Fitting a minibinder to an Rni-like protein

The surface our binder covers is a row of beta strands, bordered by loops and a stretch of helix. Valine, tyrosine, cysteine and phenylalanine side chains lie across the strands, with polar and charged groups around them. It belongs to an Rni-like superfamily protein from Anaeramoeba flamelloides, and our sequence may be just one domain of that protein. Every structure and binding effect described here is a computed prediction, with no measurement behind it.

Here is the target: MGMVIDELSQRQKEEFKNDLQRLILNDQTFTVLTLNYQIGDEEMQALSESLKINQTLTYLCFPQKRIGTKSMQALGEALKVNQTLTHLFLNNRIGTEGMQALGEALKVNQTLTQLELSRNEIGDAAM

And here is the starting minibinder, 64 residues long: SDKNQFLNLIELYSQSDEREKKFVKRILRELGKSLKKKEMRKISRKYIKDKKIRKIALKVIKEL

Predicted complex (target, then binder):
């Protein structure tokens, strides 16, 4: 029984709020964050602001299918400032403007060592 | 919590292709620095209700 919900349930809202708080407080035990559910632009903005402050998270896995341009821009701005995240998993299509935002962030970020864009790399309808 | 991150990573692993599975295993090994395999197995048996996913989790833990 999986948590296949396109909109945030009450439990997911609580989990997200708790995760943001751990990021903001630099909880030294919180080094991995995986978000298996869709979050909107407002949630992504909040996550991105917390990442600008956080110095403990090293792995972020973000496998949702749709990451809009505003969300990718917010994440990109966080990546320009964050110096501790080393591994980023994006398992969704991000479009031309989203790719541009990521590319601009990667020109500045010197600490991300692994980026997975699995569905974007597959690219064509053959998949 | 480490429990929630473990459960999320197992769900991601079960939906991943082989290259993605390798990436997720690296993350599970990182989480393993603070969450021992014995505890991962306990969490799997207690909280993963889907038998197929639970079997996947126990197999992955062996490979860490």
């Amino acid at each position: 029984m999986g948590m296949v919900i396109d909109e945030l349930s009450q439990r997911q809202k609580e989990e997200f709020k708790n995760d943001l708080q751990r990021l903001i407080l630099n909880d030294q035990t919180f080094t991995v964050l995986t978000l298996n559910y869709q979050i909107g632009d407002e949630e992504m903005q909040a996550l991105s602001e917390s990442l600008k402050i956080n110095q403990t998270l090293t792995y972020l896995c973000f496998p949702q299918k749709r990451i809009g341009t505003k969300s990718m821009q917010a994440l990109g701005e966080a990546l320009k400032v964050n110096q501790t995240l080393t591994h980023l998993f994006l398992n969704n299509r991000i479009g031309t403007e989203g790719m541009q935002a990521l590319g601009e962030a990667l020109k500045v970020n010197q600490t991300l060592t692994q980026l997975e864009l699995s569905r974007n790399e597959i690219g064509d309808a053959a998949m | 919590s480490d429990k929630n991150q473990f459960l999320n990573l197992i769900e991601l692993y079960s939906q991943s292709d082989e290259r993605e599975k390798k990436f997720v295993k690296r993350i599970l090994r990182e989480l393993g620095k603070s969450l021992k395999k014995k505890e991962m197995r306990k969490i799997s048996r207690k909280y993963i209700k889907d038998k197929k996913i639970r079997k996947i989790a126990l197999k992955v833990i062996k490979e860490l």

The binder lays its first two helices on this surface. In the first, Gln5 and Asn8 hydrogen-bond to the backbone of target Thr34, while Leu12 rests on target Pro63 and Phe89. In the second, Arg19 pairs with target Glu116, Phe23 lies across the strands around target Phe89, and Ile27 and Glu30 cover target Val32 and Tyr59. Each trial makes a few swaps in the best design so far, which we call the incumbent, and is compared with it.

Trial 1 is p.Glu30Gln + p.Ser34Asn, and it ranks about level with the start. Both swaps are in the second helix. Gln30 keeps the glutamate's packing against target Val32 and Tyr59 and adds a hydrogen bond to target Thr31. Asn34 reaches the backbone of target Thr29, where serine had no steady partner. Such bonds may gain little because they replace bonds to water. The starting design remains the incumbent.

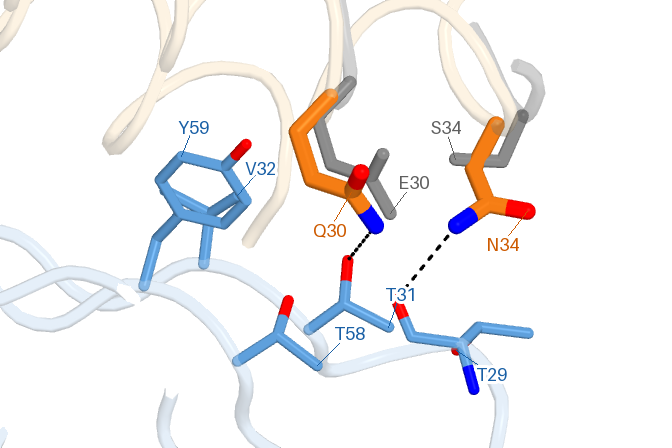
The swaps p.Glu30Gln + p.Ser34Asn near target Thr29, Thr31, Val32 and Tyr59, with old side chains gray, new ones orange and target residues blue. In every panel, a dashed line is a polar contact in that particular model; the text goes by what most predictions agree on, which may be fewer bonds.

Trial 2, p.Leu9Met + p.Glu11Trp + p.Leu31Ala, ranks worse. In the incumbent, both leucines only graze target Val32, and Glu11 hydrogen-bonds to target Asn36. The variant cannot be placed on the target with confidence, so we have no new contacts to read. Losing the glutamate's bond could matter, as could changes in the binder's own packing.

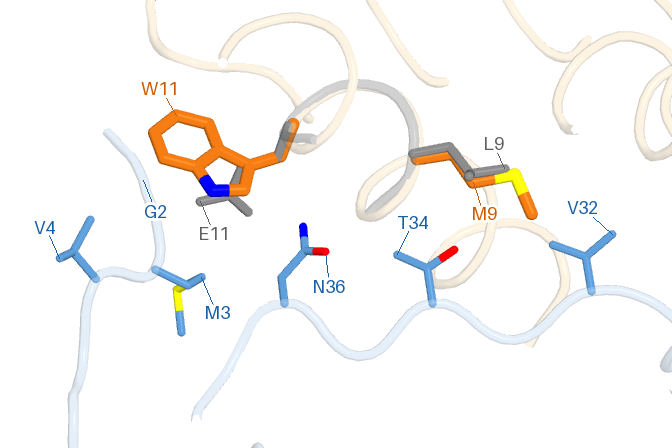
The swaps p.Leu9Met + p.Glu11Trp, laid onto the incumbent's pose, with target Val32, Thr34 and Asn36.

Trial 3 brings p.Leu9Ala + p.Phe23Lys + p.Glu30Gln and is predicted to weaken binding. Again no reliable pose emerges. Binder Phe23 had been lying against target His87, Leu88, Phe89, Gln114 and Glu116. Lysine offers a flexible, charged chain in place of that broad ring, which is a plausible cost, though the swaps beside target Val32 may contribute too.

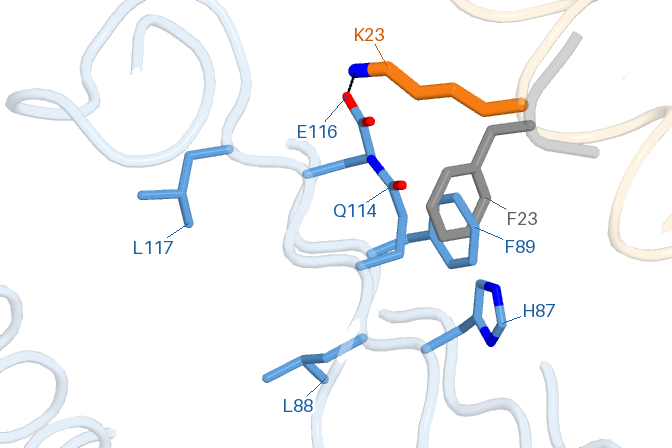
The swap p.Phe23Lys among target His87, Leu88, Phe89, Gln114 and Glu116.

Trial 4, p.Arg26Lys + p.Ile27Ala + p.Ser34Asn, ranks far better. Along the second helix, Arg26 only brushed target Tyr59 and Gln114, whereas Lys26 packs against the tyrosine and hydrogen-bonds to the glutamine. Ala27 gives up isoleucine's contact with target Val32 but keeps Tyr59, and Asn34 settles against target Thr29. Farther off, binder Asp2 gains a salt bridge to target Arg22, while binder Leu9 and Arg19 pack against target Val32 and Glu116, respectively.

Perhaps a smaller side chain at 27 lets the whole binder seat more snugly, but we cannot separate the three swaps. All are carried forward in the new incumbent.

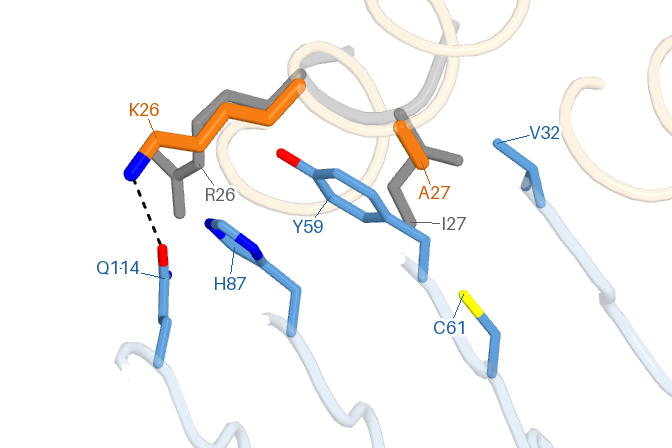
The swaps p.Arg26Lys + p.Ile27Ala facing target Val32, Tyr59, Cys61 and Gln114.

In trial 5, p.Lys26Pro + p.Leu31Tyr is predicted to be severely damaging. Pro26 still touches target Tyr59 but loses the bond to target Gln114. Tyr31 makes fuller contact with target Val32 than leucine did, and binder Gln15 and Glu20 pick up polar contacts with target Arg119. Proline lacks the backbone hydrogen that holds a helical turn together, so strain in the second helix may outweigh these additions.

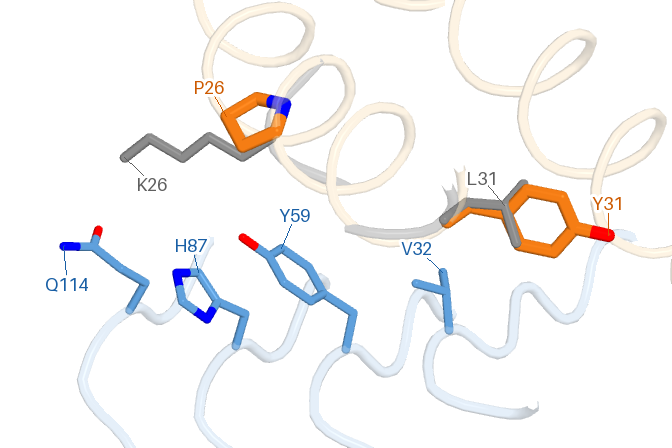
The swaps p.Lys26Pro + p.Leu31Tyr with target Val32, Tyr59, His87 and Gln114.

Trial 6 is p.Phe23Ile + p.Ala27Glu + p.Glu30Asp, which ranks far worse. Its placement is uncertain, so we reason from the incumbent. The swaps remove the ring over target Phe89, put a charge where alanine meets target Tyr59, and shorten a glutamate that now hydrogen-bonds to target Thr31 and Thr58. Any of these could spoil the fit of the second helix.

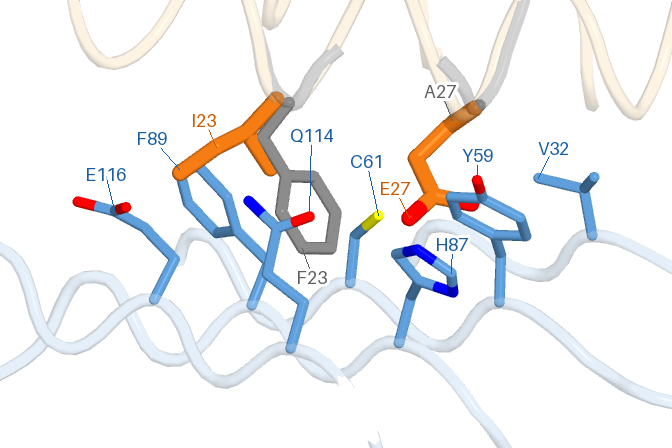
The swaps p.Phe23Ile + p.Ala27Glu, superimposed on the incumbent's pose, with target Tyr59, His87 and Phe89.

With p.Gln5Leu + p.Leu9Phe, trial 7 is predicted to weaken binding greatly. The model finds no convincing arrangement for the pair of proteins. Binder Gln5 had packed against target Phe30, Val32 and Leu33 while bonding to the Thr34 backbone, a bond that leucine's side chain cannot make. Phenylalanine may also crowd the spot where binder Leu9 met target Val32 and Thr34.

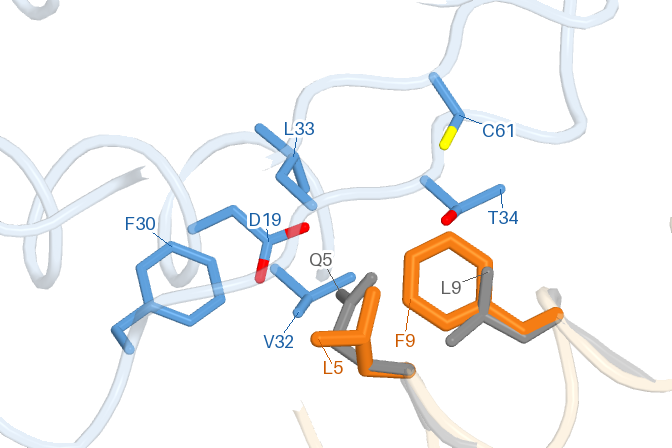
The swaps p.Gln5Leu + p.Leu9Phe, laid onto the incumbent's pose, beside target Phe30, Val32, Leu33 and Thr34.

Trial 8, p.Asp2Val + p.Glu20Arg, ranks worse. Val2 forfeits the salt bridge to target Arg22. Binder Glu20 sat near the like charge of target Glu116, so arginine might look attractive. Yet Arg20 merely packs against target Phe89 and Glu116, forming no salt bridge, and the hydrogen bonds to target Asn91 and Ser118 disappear. The lost polar contacts seem to outweigh any relief from repulsion.

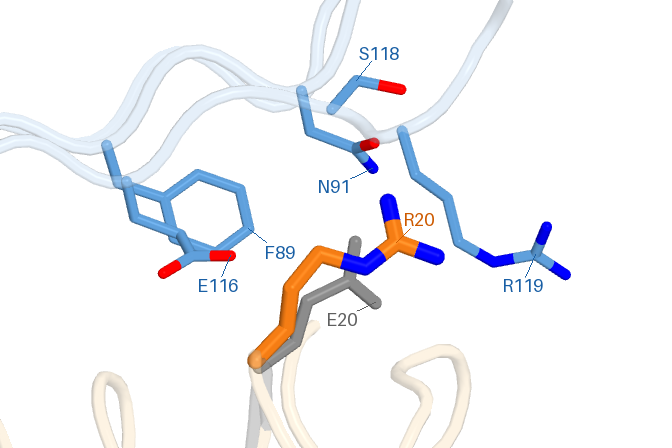
The swap p.Glu20Arg near target Phe89, Asn91, Glu116 and Ser118.

For trial 9 we have p.Gln15His + p.Arg19Phe + p.Lys26Gln, a combination predicted to be damaging. Binder position 15 has no lasting target contact before or after, and Gln26 preserves lysine's contacts with target Tyr59 and Gln114. Phe19, however, loses arginine's salt bridge to target Glu116 and finds nothing in exchange. That is the most visible loss, though it is not tested alone.

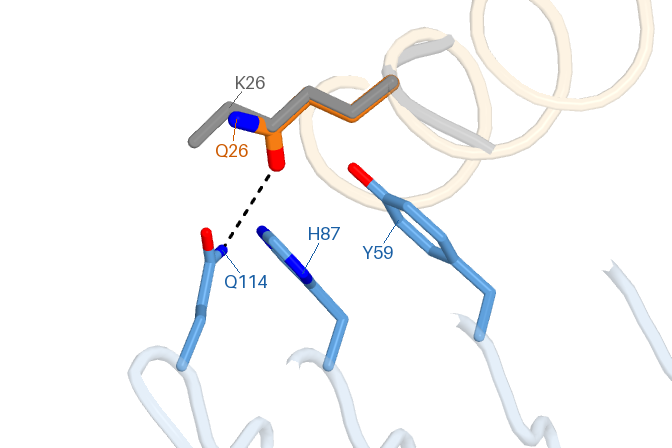
The swap p.Lys26Gln beside target Tyr59, His87 and Gln114.

Trial 10 combines p.Leu12Tyr + p.Arg19Tyr + p.Asn34Thr and ranks far worse. Tyr12 keeps leucine's contact with target Pro63 but loses Phe89. Tyr19 trades the salt bridge to target Glu116 for a hydrogen bond, while Thr34 still meets target Thr29. Binder Leu9, Glu20 and Phe23 also shed contacts, suggesting that the new rings disturb the seating of both helices.

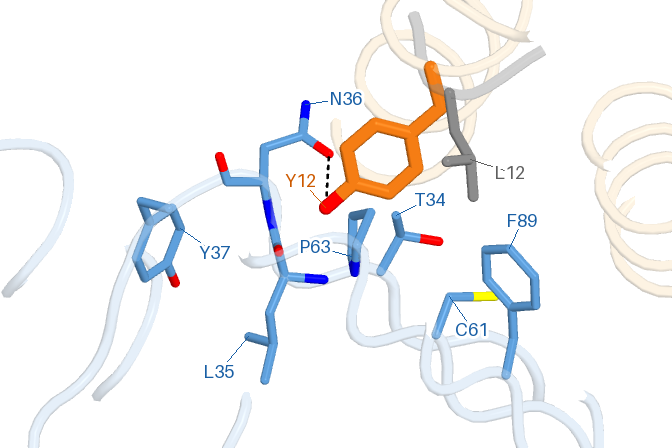
The swap p.Leu12Tyr among target Thr34, Cys61, Pro63 and Phe89.

Trial 11, p.Gln5Lys + p.Arg19Asn + p.Glu20Asp, is predicted to weaken binding sharply. There is no trustworthy pose to inspect. Chemically, the binder loses the amide that bonded to target Thr34, the positive charge that paired with target Glu116, and some of its reach toward target Asn91 and Ser118. Both helices may thus lose their footing together.

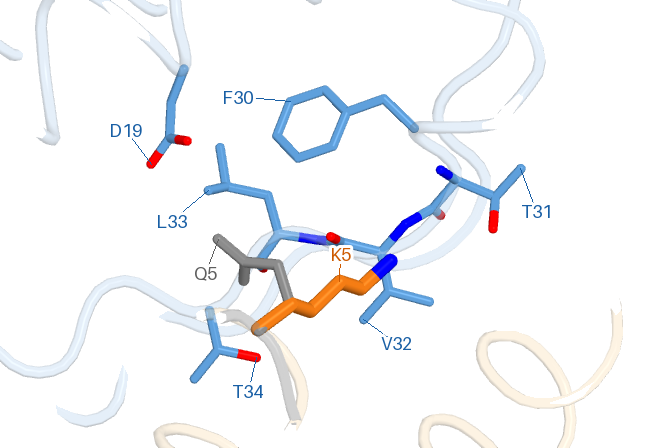
The swap p.Gln5Lys, overlaid on the incumbent's pose, with target Asp19, Phe30, Leu33 and Thr34.

In trial 12, p.Gln5Leu + p.Asn34Pro ranks far worse. This variant also lacks a dependable placement. Leucine again removes the binder amide that bonds to target Thr34, and proline, replacing the asparagine beside target Thr29, may distort the second helix. Suspicion of position 5 grows, although every change there has had company.

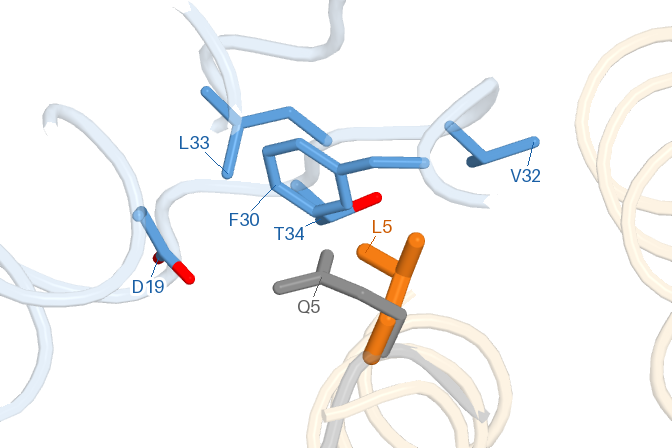
The swap p.Gln5Leu, laid onto the incumbent's pose, near target Asp19, Phe30, Val32 and Thr34.

Trial 13 is p.Leu31Met + p.Val60Ala, and it is predicted to strengthen binding. Where Leu31 only skimmed target Val32, Met31 packs against it, perhaps because its unbranched chain reaches farther. Binder position 60, in the fourth helix, has no steady target contact either way, but could act through the fold. Binder Leu12 gains contacts with target Thr34 and Cys61, while binder Leu9 and Arg19 lose their packing against target Val32 and Glu116. The credit belongs to the pair, and both swaps enter the incumbent.

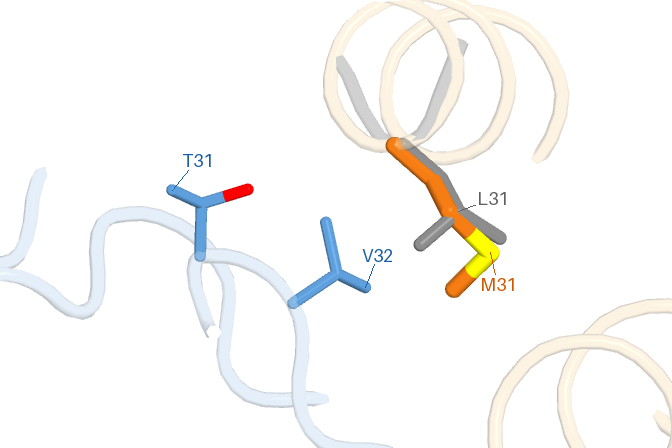
The swap p.Leu31Met next to target Thr31 and Val32.

Trial 14, p.Asn8His + p.Glu20Asn + p.Phe23Met, ranks far worse. His8 retains asparagine's bonds to target Glu15 and Asn36 but loses the one to the Thr34 backbone. Asn20 still meets target Phe89 and Ser118. Met23 keeps target Phe89 and Glu116 but lets go of Tyr59, His87, Leu88 and Gln114, so a slender chain apparently cannot cover what the ring did. Binder Leu12 also loses its newly gained contacts.

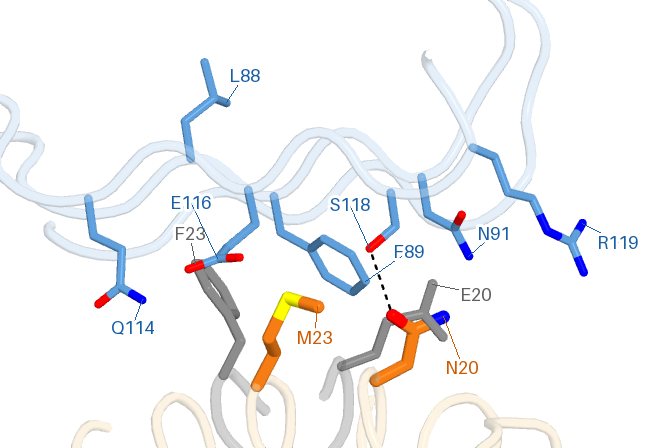
The swaps p.Glu20Asn + p.Phe23Met with target Leu88, Phe89, Gln114, Glu116 and Ser118.

Trial 15 makes p.Gln5Asn + p.Glu30Pro, predicted to be strongly damaging. Asn5 bonds to the target backbone at Val32 and Thr34, but lacks glutamine's packing against target Phe30 and Leu33 and its bond to target Asp19. Pro30 stays against target Val32 and Tyr59 but loses the bond to Thr58, and binder Lys26 loses its bond to target Gln114. Shorter reach at 5 and helix strain at 30 are both reasonable explanations.

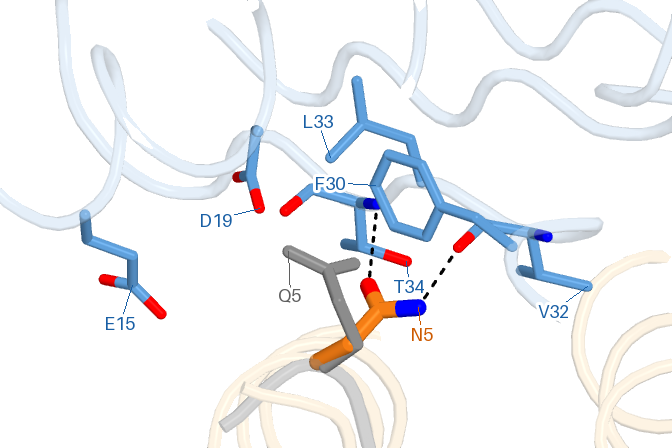
The swap p.Gln5Asn near target Asp19, Phe30, Val32, Leu33 and Thr34.

Trial 16, p.Glu20Thr + p.Ala27Tyr + p.Glu30Lys, ranks far worse. With the pose unresolved, we can only infer why. Threonine may fall short of target Ser118, tyrosine may be too bulky where alanine met target Tyr59, and lysine cannot accept hydrogen bonds from target Thr31 and Thr58 as glutamate can.

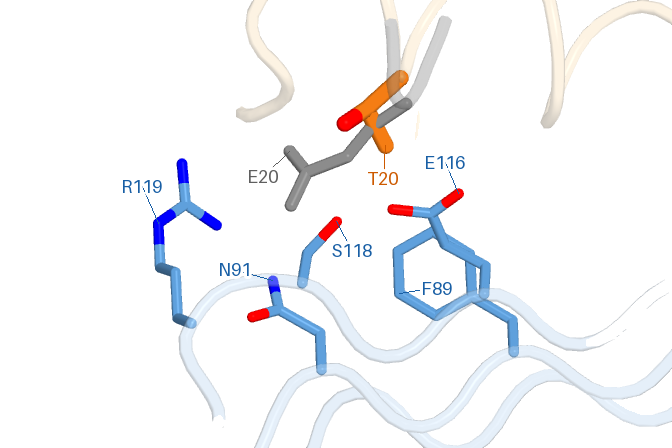
The swap p.Glu20Thr, superimposed on the incumbent's pose, with target Phe89, Asn91, Glu116 and Ser118.

The best design overall is the incumbent from trial 13, carrying p.Arg26Lys + p.Ile27Ala + p.Leu31Met + p.Ser34Asn + p.Val60Ala. It ranks far better than the start, and its interface is predicted with confidence.

Here is its sequence: SDKNQFLNLIELYSQSDEREKKFVKKALREMGKNLKKKEMRKISRKYIKDKKIRKIALKAIKEL

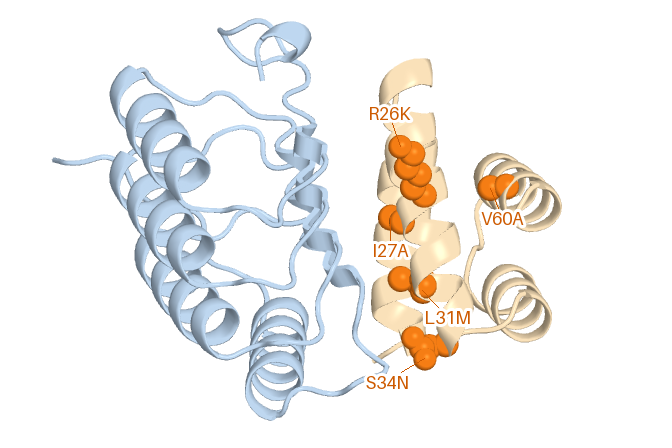
The whole final complex, with the target pale blue, the binder pale orange and the side chains that differ from the start as orange spheres.

So what does this target want? Since the swaps always came in groups, the lesson for any one position is an inference. On the binder's first helix, the predictions favor amides at 5 and 8 that bond to the backbone of target Thr34, with Gln5 long enough to reach target Asp19 and Phe30 as well. They also favor an acid at 2 facing target Arg22, and leucine at 12 against target Cys61, Pro63 and Phe89.

On the second helix, they favor the broad ring of Phe23 at the center, with positively charged Arg19 paired to target Glu116 and Glu20 bonded to target Ser118. Around target Tyr59, the preferred combination is Lys26, a small Ala27, and Glu30 reaching target Thr31 and Thr58. Flexible Met31 on target Val32 and Asn34 on target Thr29 complete the face.

The predictions argue against prolines in the second helix, bulky or charged replacements for Ala27, aromatic rings at 12 or 19, and giving up Gln5 or Phe23. They favor a binder whose two helices stay seated together, with close packing over the strands and polar partners around the edges.